# Substitutions in a minibinder against ribosomal protein eS24

How can a small helical protein cover exposed hydrocarbon on a target while accommodating the charges beside it? Burying nonpolar side chains generally favors association, whereas stripping water from a charged group is costly unless it finds a partner. This site posed both problems, with leucines on a loop and a helix lying near arginine, lysine and glutamate.

The target was small ribosomal subunit protein eS24 from a Candidatus Bathyarchaeota archaeon, and the binder was an 85-residue minibinder. All structures and binding outcomes here were predicted by computation, and none was measured in an experiment.

Target sequence: MQIKIISETYNPLLKRKEITFEINHTQTGGTPSRFEVRKALAQIAKADLDRVYIRKFETKTGTMTAVGTANIYDAVEQAKLVEPKYIILRNQPPEKPKEEEGEESK

Starting binder sequence: GEEREKLIVNFAVNGEALLRYYREKGYYRLAERLERAIDRRKRKYDYEKLYEKYKKEVPPVKGSSVSIEQAIELIRAFEKFLEQQ

Predicted starting complex, target first:
């Protein structure tokens, strides 16, 4: 998937970068998961994953392009204070990590 | 840590400006909540030392550039911060 940052504004009041982004997902064949978008955006912004939170994104009608918004906080501590818990939960990986399914670990 | 101290200064610098703006606009319940958070901060922290340390990193924002939703986010975050301290 290709992610393009459309706009980027620093909010000194909330100590976060407020981002509008666009995703072209023609190559992936479908809309990527919220967590996949979160990881990709963190890489592009060179920010720790724990500081990046996707607020929303949805596909433009009739396109393979999605538009969304995200917040990148200056610190994880700030994100936990400001970002609503339901957004934090939505940004977690889908399902529990497979490590709980007892792969080969004791 | 350092990020928590910056939040205190951020609230001190921008909270007063937002308070004045919301009073002028007639958002009295929001202004009252904001004023209480500002007063609680003053009781807990030596603002003057923190302000001198961080004032360059916390530029003032105009109240008109802050949506009501953003102000509520700030107040809630700061209220949680003060409860944890």
């Amino acid at each position: 998937m290709q992610i393009k940052i459309i706009s980027e504004t620093y909010n000194p009041l909330l100590k976060r970068k407020e981002i509008t982004f666009e995703i072209n997902h023609t190559q992936t064949g479908g809309t990527p998961s919220r967590f996949e978008v979160r990881k990709a955006l963190a890489q592009i912004a060179k920010a720790d994953l724990d500081r990046v939170y996707i607020r929303k994104f949805e596909t433009k009608t009739g396109t393979m392009t999605a538009v969304g918004t995200a917040n990148i906080y200056d610190a994880v501590e700030q994100a936990k204070l400001v970002e609503p818990k339901y957004i934090i939960l939505r940004n977690q990986p889908p399902e529990k990590p497979k490590e709980e399914e007892g792969e080969e670990s004791k | 840590g350092e990020e928590r101290e910056k939040l205190i200064v951020n609230f001190a610098v921008n909270g007063e400006a937002l308070l004045r703006y919301y009073r002028e606009k007639g958002y009295y319940r929001l202004a009252e909540r904001l004023e209480r958070a500002i007063d609680r901060r003053k009781r807990k922290y030596d603002y003057e030392k923190l302000y001198e340390k961080y004032k360059k990193e916390v530029p003032p924002v105009k109240g008109s550039s802050v949506s009501i939703e953003q102000a509520i986010e700030l107040i809630r975050a700061f209220e949680k911060f003060l409860e944890q301290q």

## Design 1: Lys6→Arg and Leu74→Arg

Together, Lys6→Arg in binder helix 1 and Leu74→Arg in helix 4 were predicted to diminish binding relative to the start. Neither binder could be placed reliably on the target, so contacts offered no explanation, and the effects of the two substitutions could not be separated.

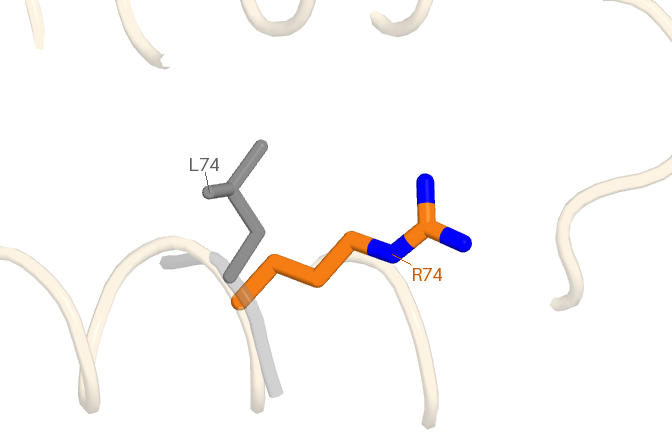
Leu74→Arg, with the old binder laid onto the new pose, the old side chain gray and the new one orange; target residues, blue in other close-ups, are too distant to be drawn. In every panel, a dashed line is a polar contact in that particular model; the discussion ignores those that don't recur across predictions.

## Design 2: Leu74→Lys

Leu74→Lys, made alone in the starting binder, was computed to be unfavorable. It put a positive charge in place of a nonpolar side chain on helix 4, but the binding geometry remained too uncertain to say what that charge faced.

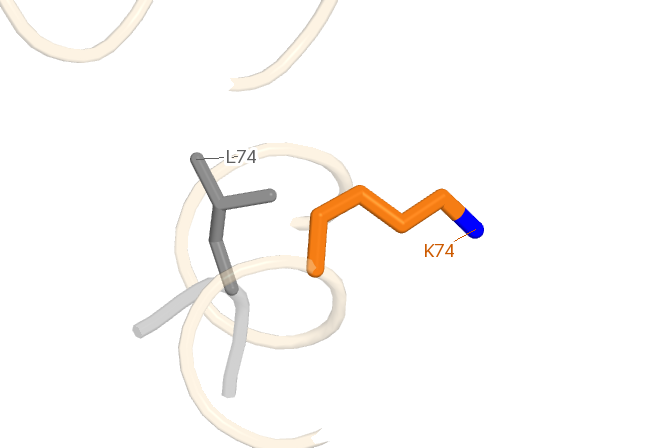
Leu74→Lys, with the old binder laid onto the new pose and no target residue near enough to draw.

## Design 3: Lys80→Leu

Farther along binder helix 4, Lys80→Leu was predicted to destabilize the complex. This was the opposite exchange, charge for hydrocarbon, and again there was no dependable pose to interpret.

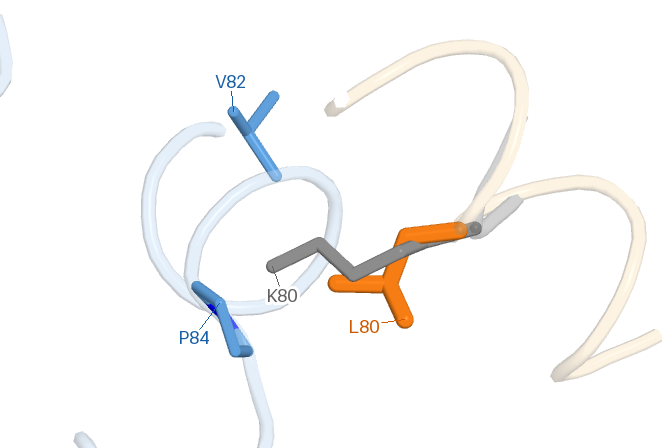
Lys80→Leu, with the old binder laid onto the new pose and target Val82 and Pro84 drawn.

## Design 4: Glu73→Trp

The helix 4 substitution Glu73→Trp was predicted to diminish binding. A bulky aromatic ring replaced a carboxylate, but neither could be assigned a target partner with confidence. The starting binder remained the best design so far.

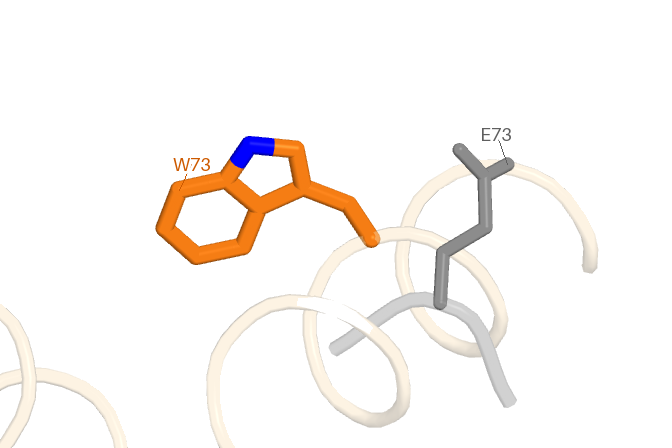
Glu73→Trp, with the old binder laid onto the new pose and no target residue within drawing range.

## Design 5: Arg41→Leu and Gln70→Asp

Combining Arg41→Leu in binder helix 2 with Gln70→Asp in helix 4 was predicted to stabilize the complex greatly. Both were carried forward.

The binder now had an interpretable pose. Its Asp70 formed a hydrogen bond with target Asn11 and rested against target Leu14, although it also lay near the like charge of target Glu18. A carboxylate is a good acceptor for an asparagine amide, which may have outweighed that repulsion. Binder Leu41 made no consistent contact with the target, but could have acted through the binder's fold, so this design alone could not apportion the gain.

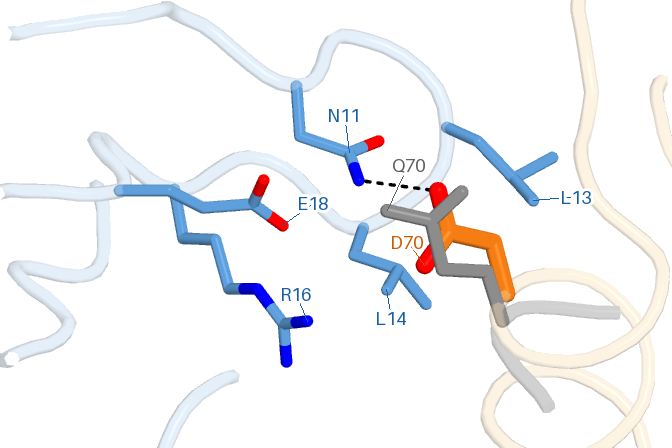
Gln70→Asp with target Asn11, Leu13, Leu14, Arg16 and Glu18.

## Design 6: Leu18→Ile

In binder helix 1, Leu18→Ile was predicted to boost binding and was kept. Leucine had only grazed Leu13 in the target loop, whereas isoleucine packed against it. The two are isomers, so moving the branch closer to the backbone probably improved the fit through shape alone.

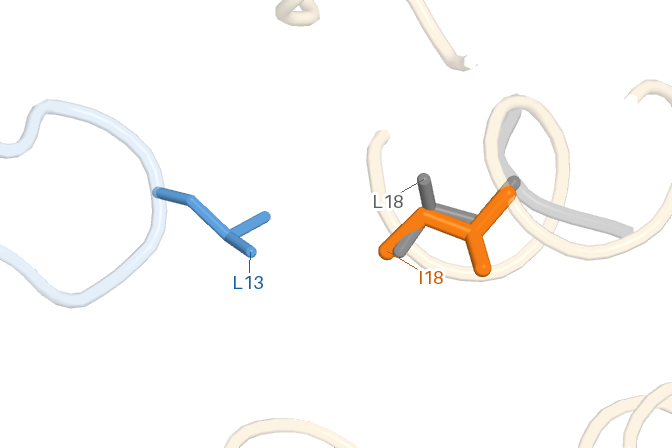
Leu18→Ile with target Leu13.

## Design 7: Leu7→Ile and Phe11→Trp

The helix 1 pair Leu7→Ile and Phe11→Trp was computed to be strongly unfavorable and was dropped. Binder Leu7 had brushed target Glu77, Gln78 and Leu81, while Ile7 sat more firmly against Glu77 and Leu81. Binder Trp11 met target Leu81 as Phe11 had, and binder Glu3 gained contact with target Ala75.

These added contacts did not explain the loss. The larger tryptophan ring may have fitted poorly, but it was never tested alone.

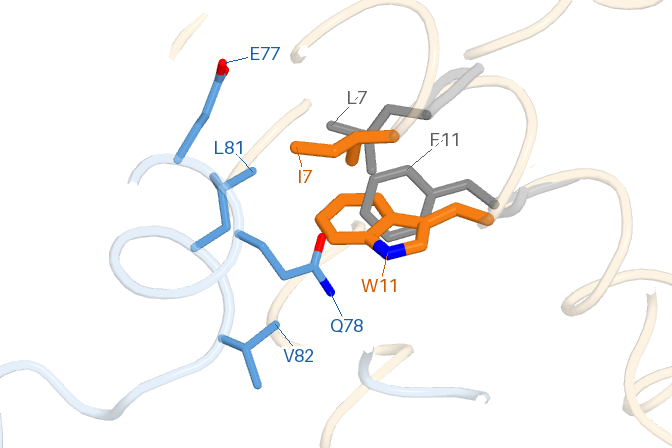
Leu7→Ile and Phe11→Trp with target Glu77, Gln78, Leu81 and Val82.

## Design 8: Leu74→Ser

Leu74→Ser in binder helix 4 was predicted to destabilize the complex severely. In the best design so far, Leu74 lay against target Leu13; with serine, the binder no longer had a reliable placement. A small hydroxyl-bearing side chain presumably could not supply the nonpolar cover that leucine had given.

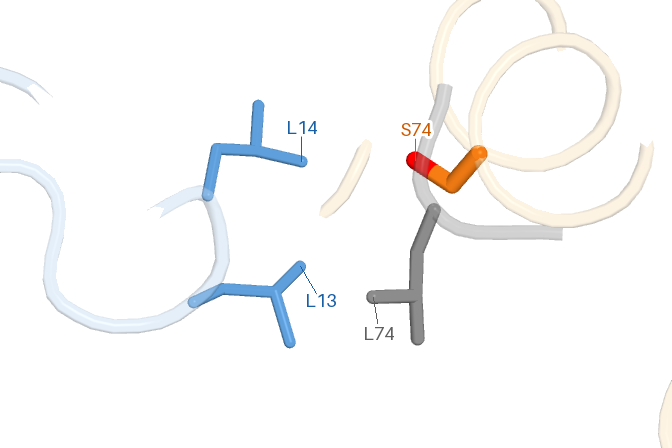
Leu74→Ser, with the variant laid onto the earlier design's pose and target Leu13 and Leu14 drawn.

## Design 9: Ala77→Met

With Ala77→Met in helix 4, binding was predicted to diminish sharply. Both side chains contacted Leu81 and Val82 on the target helix, but in the variant, Val61 in a binder loop lost its contacts with target Pro12 and Leu13. Alanine already reached the target, so the longer methionine may have acted as a wedge, shifting the binder away from the target loop.

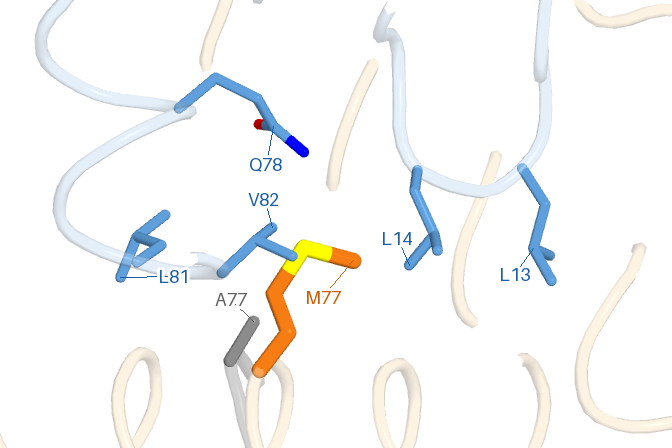
Ala77→Met with target Leu13, Leu14, Gln78, Leu81 and Val82.

## Design 10: Leu74→Phe

Leu74→Phe in binder helix 4 was computed to be favorable and became part of the best design so far. Like leucine, phenylalanine pressed against target Leu13, and its broad ring plausibly covered that residue more fully. A preference for nonpolar bulk also fitted the poorer predictions with serine, lysine and, in a paired substitution, arginine.

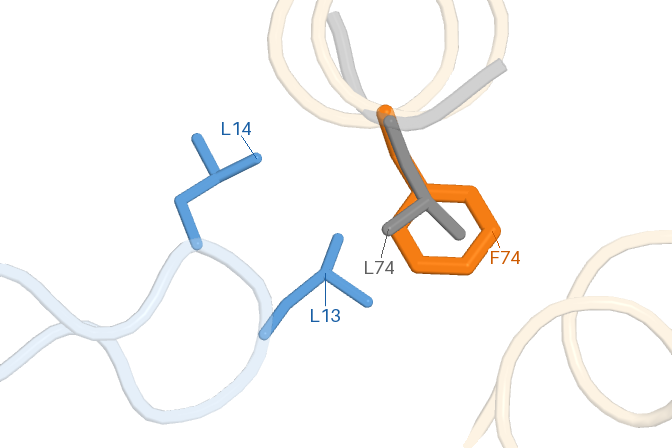
Leu74→Phe with target Leu13 and Leu14.

## Design 11: Glu73→Ile

Glu73→Ile in helix 4 left predicted binding essentially unchanged, and glutamate was retained. Binder Glu73 had leaned on target Leu14 and formed salt bridges with target Arg16 and Arg55. Isoleucine kept only the Leu14 contact.

Exposed salt bridges often yield little net energy because their charges are already well hydrated, and nonpolar packing may have made up any difference. Tryptophan's poorer showing here, although in the starting binder, cautioned against assuming that any hydrophobic residue would serve.

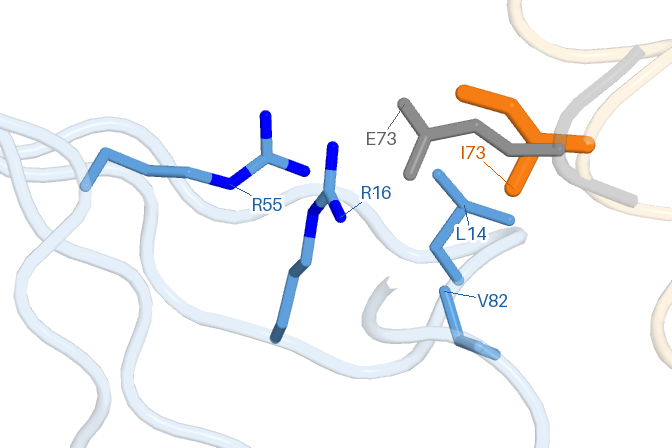
Glu73→Ile with target Leu14, Arg16, Arg55 and Val82.

## Design 12: Leu7→Ser

In binder helix 1, Leu7→Ser was computed to be about neutral and was not adopted. Leucine had made only glancing contact with target Gln78 and Leu81, and serine made none that persisted. Position 7 therefore seemed peripheral, in contrast to position 74, where the same exchange had been so costly.

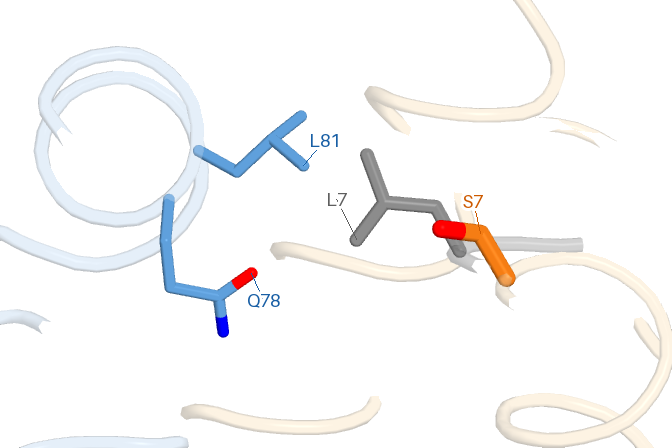
Leu7→Ser with target Gln78 and Leu81.

## Design 13: Leu7→Glu and Asn14→Tyr

Pairing Leu7→Glu with Asn14→Tyr in helix 1 was predicted to destabilize the complex. Binder Glu7 skimmed target Gln78 but no longer reached Leu81, while binder Tyr14 lay against target Leu13 as Asn14 had. Elsewhere, binder Asp70 gained a salt bridge with target Arg16, and binder Val61 came away from target Pro12 and Leu13. The new ion pair apparently did not offset the losses, and either substitution could have been responsible.

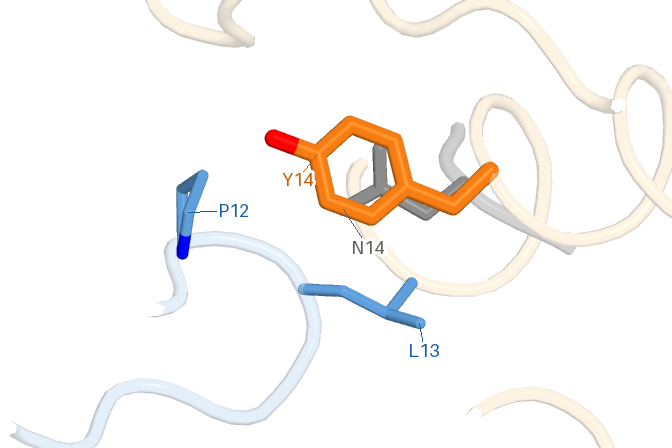
Asn14→Tyr with target Pro12 and Leu13.

## Design 14: Asn14→Tyr

Made alone in the best design so far, Asn14→Tyr was also predicted to diminish binding. Tyrosine again kept the contact with target Leu13, and binder Val61 again lost target Pro12 and Leu13. Tyrosine was thus sufficient for a loss without Glu7, perhaps because its ring crowded the binder residues gathered around the target loop.

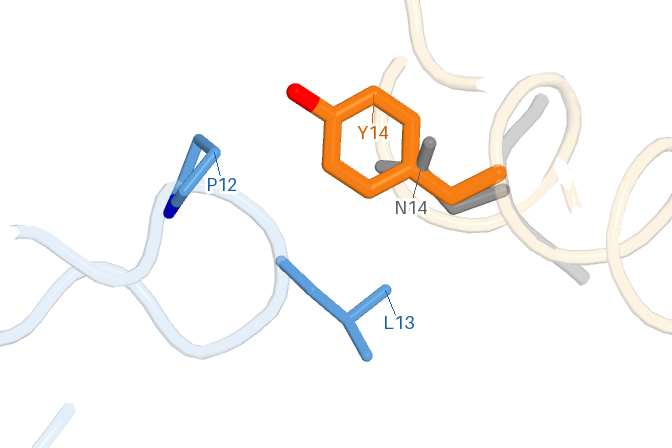
Asn14→Tyr as a single substitution, with target Pro12 and Leu13.

## Design 15: Ala77→Tyr

The helix 4 substitution Ala77→Tyr was computed to be highly unfavorable. Tyrosine preserved alanine's contacts with target Leu81 and Val82, and added packing and a hydrogen bond with target Gln78. However, binder Phe11 lost target Leu81, binder Val61 lost target Pro12, and binder Lys80 lost its hydrogen bond to the backbone of target Lys80. As with methionine, extra bulk here seemed to disturb the wider interface.

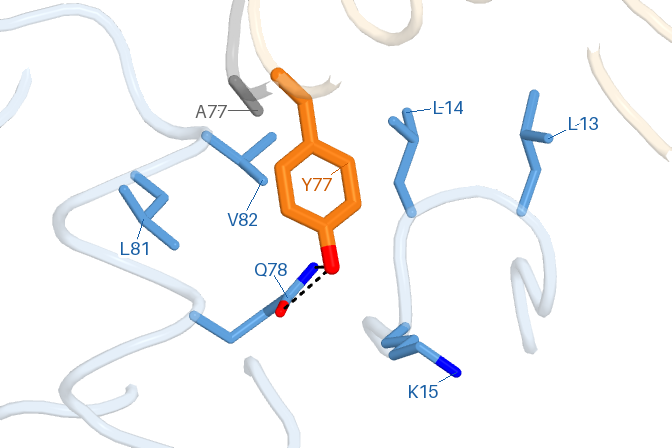
Ala77→Tyr with target Leu13, Leu14, Lys15, Gln78, Leu81 and Val82.

## Design 16: Asp70→Gln

Asp70→Gln, which restored the starting residue in binder helix 4, was predicted to diminish binding. Glutamine removed the charge repulsion with target Glu18 but gave up the hydrogen bond to target Asn11, and only lightly touched target Asn11, Leu13, Leu14 and Glu18. Because binder Leu41 stayed in place, this comparison supported a contribution from Asp70 itself, without showing that it explained the whole gain in design 5.

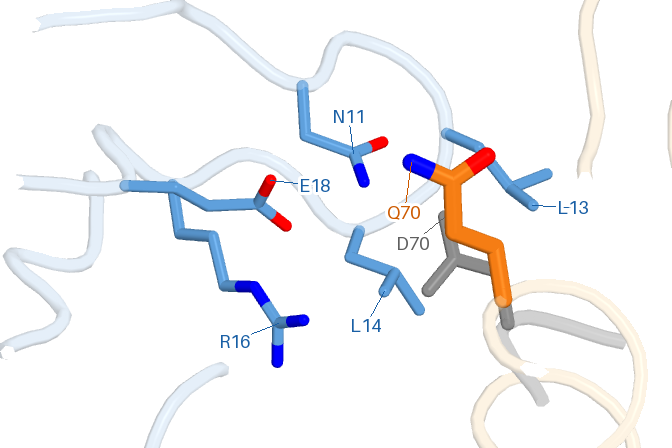
Asp70→Gln with target Asn11, Leu13, Leu14, Arg16 and Glu18.

## The resulting binder

Design 10 ranked best overall. It carried Leu18→Ile, Arg41→Leu, Gln70→Asp and Leu74→Phe, had a confidently modelled interface, and was predicted to bind far better than the start.

Final binder sequence: GEEREKLIVNFAVNGEAILRYYREKGYYRLAERLERAIDRLKRKYDYEKLYEKYKKEVPPVKGSSVSIEDAIEFIRAFEKFLEQQ

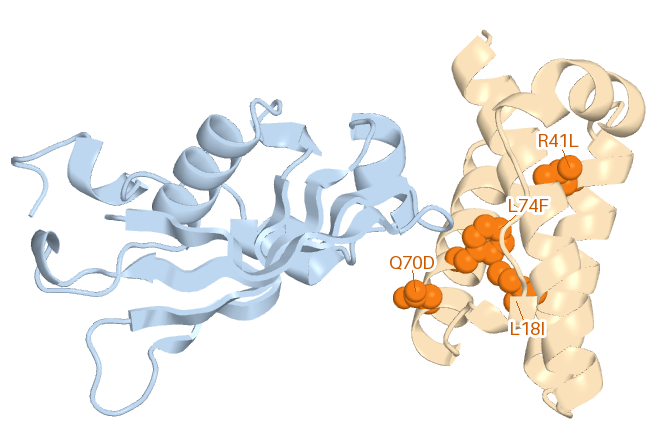
The whole final complex, with the target pale blue, the binder pale orange and side chains that differ from the start as orange spheres.

## What this target wants from a binder

The predictions favored closely fitted nonpolar cover for target Leu13, which binder Asn14, Ile18, Val61, Val66 and Phe74 surrounded. Isoleucine at 18 and phenylalanine at 74 were each preferred to leucine. On the target helix, Leu81 was met by binder Phe11, Ala77, Lys80 and Phe81, with the small Ala77 also reaching target Val82 and the lysine donating a hydrogen bond to the target backbone. Binder Val61, Val66 and Phe81 were never varied, so their roles rested on modelled contacts alone.

Among the binder's polar contacts, the predictions favored aspartate at 70, hydrogen-bonded to target Asn11, despite a nearby negative charge. Position 73 accepted glutamate or isoleucine against target Leu14, and the peripheral position 7 tolerated serine.

They argued against small polar or positively charged residues at binder position 74, large side chains at 77 and tyrosine at 14. Less clearly interpretable results also weighed against tryptophan at 11 or 73 and leucine at 80. Added bulk appeared favorable only where it let the binder stay seated on both the target loop and the target helix.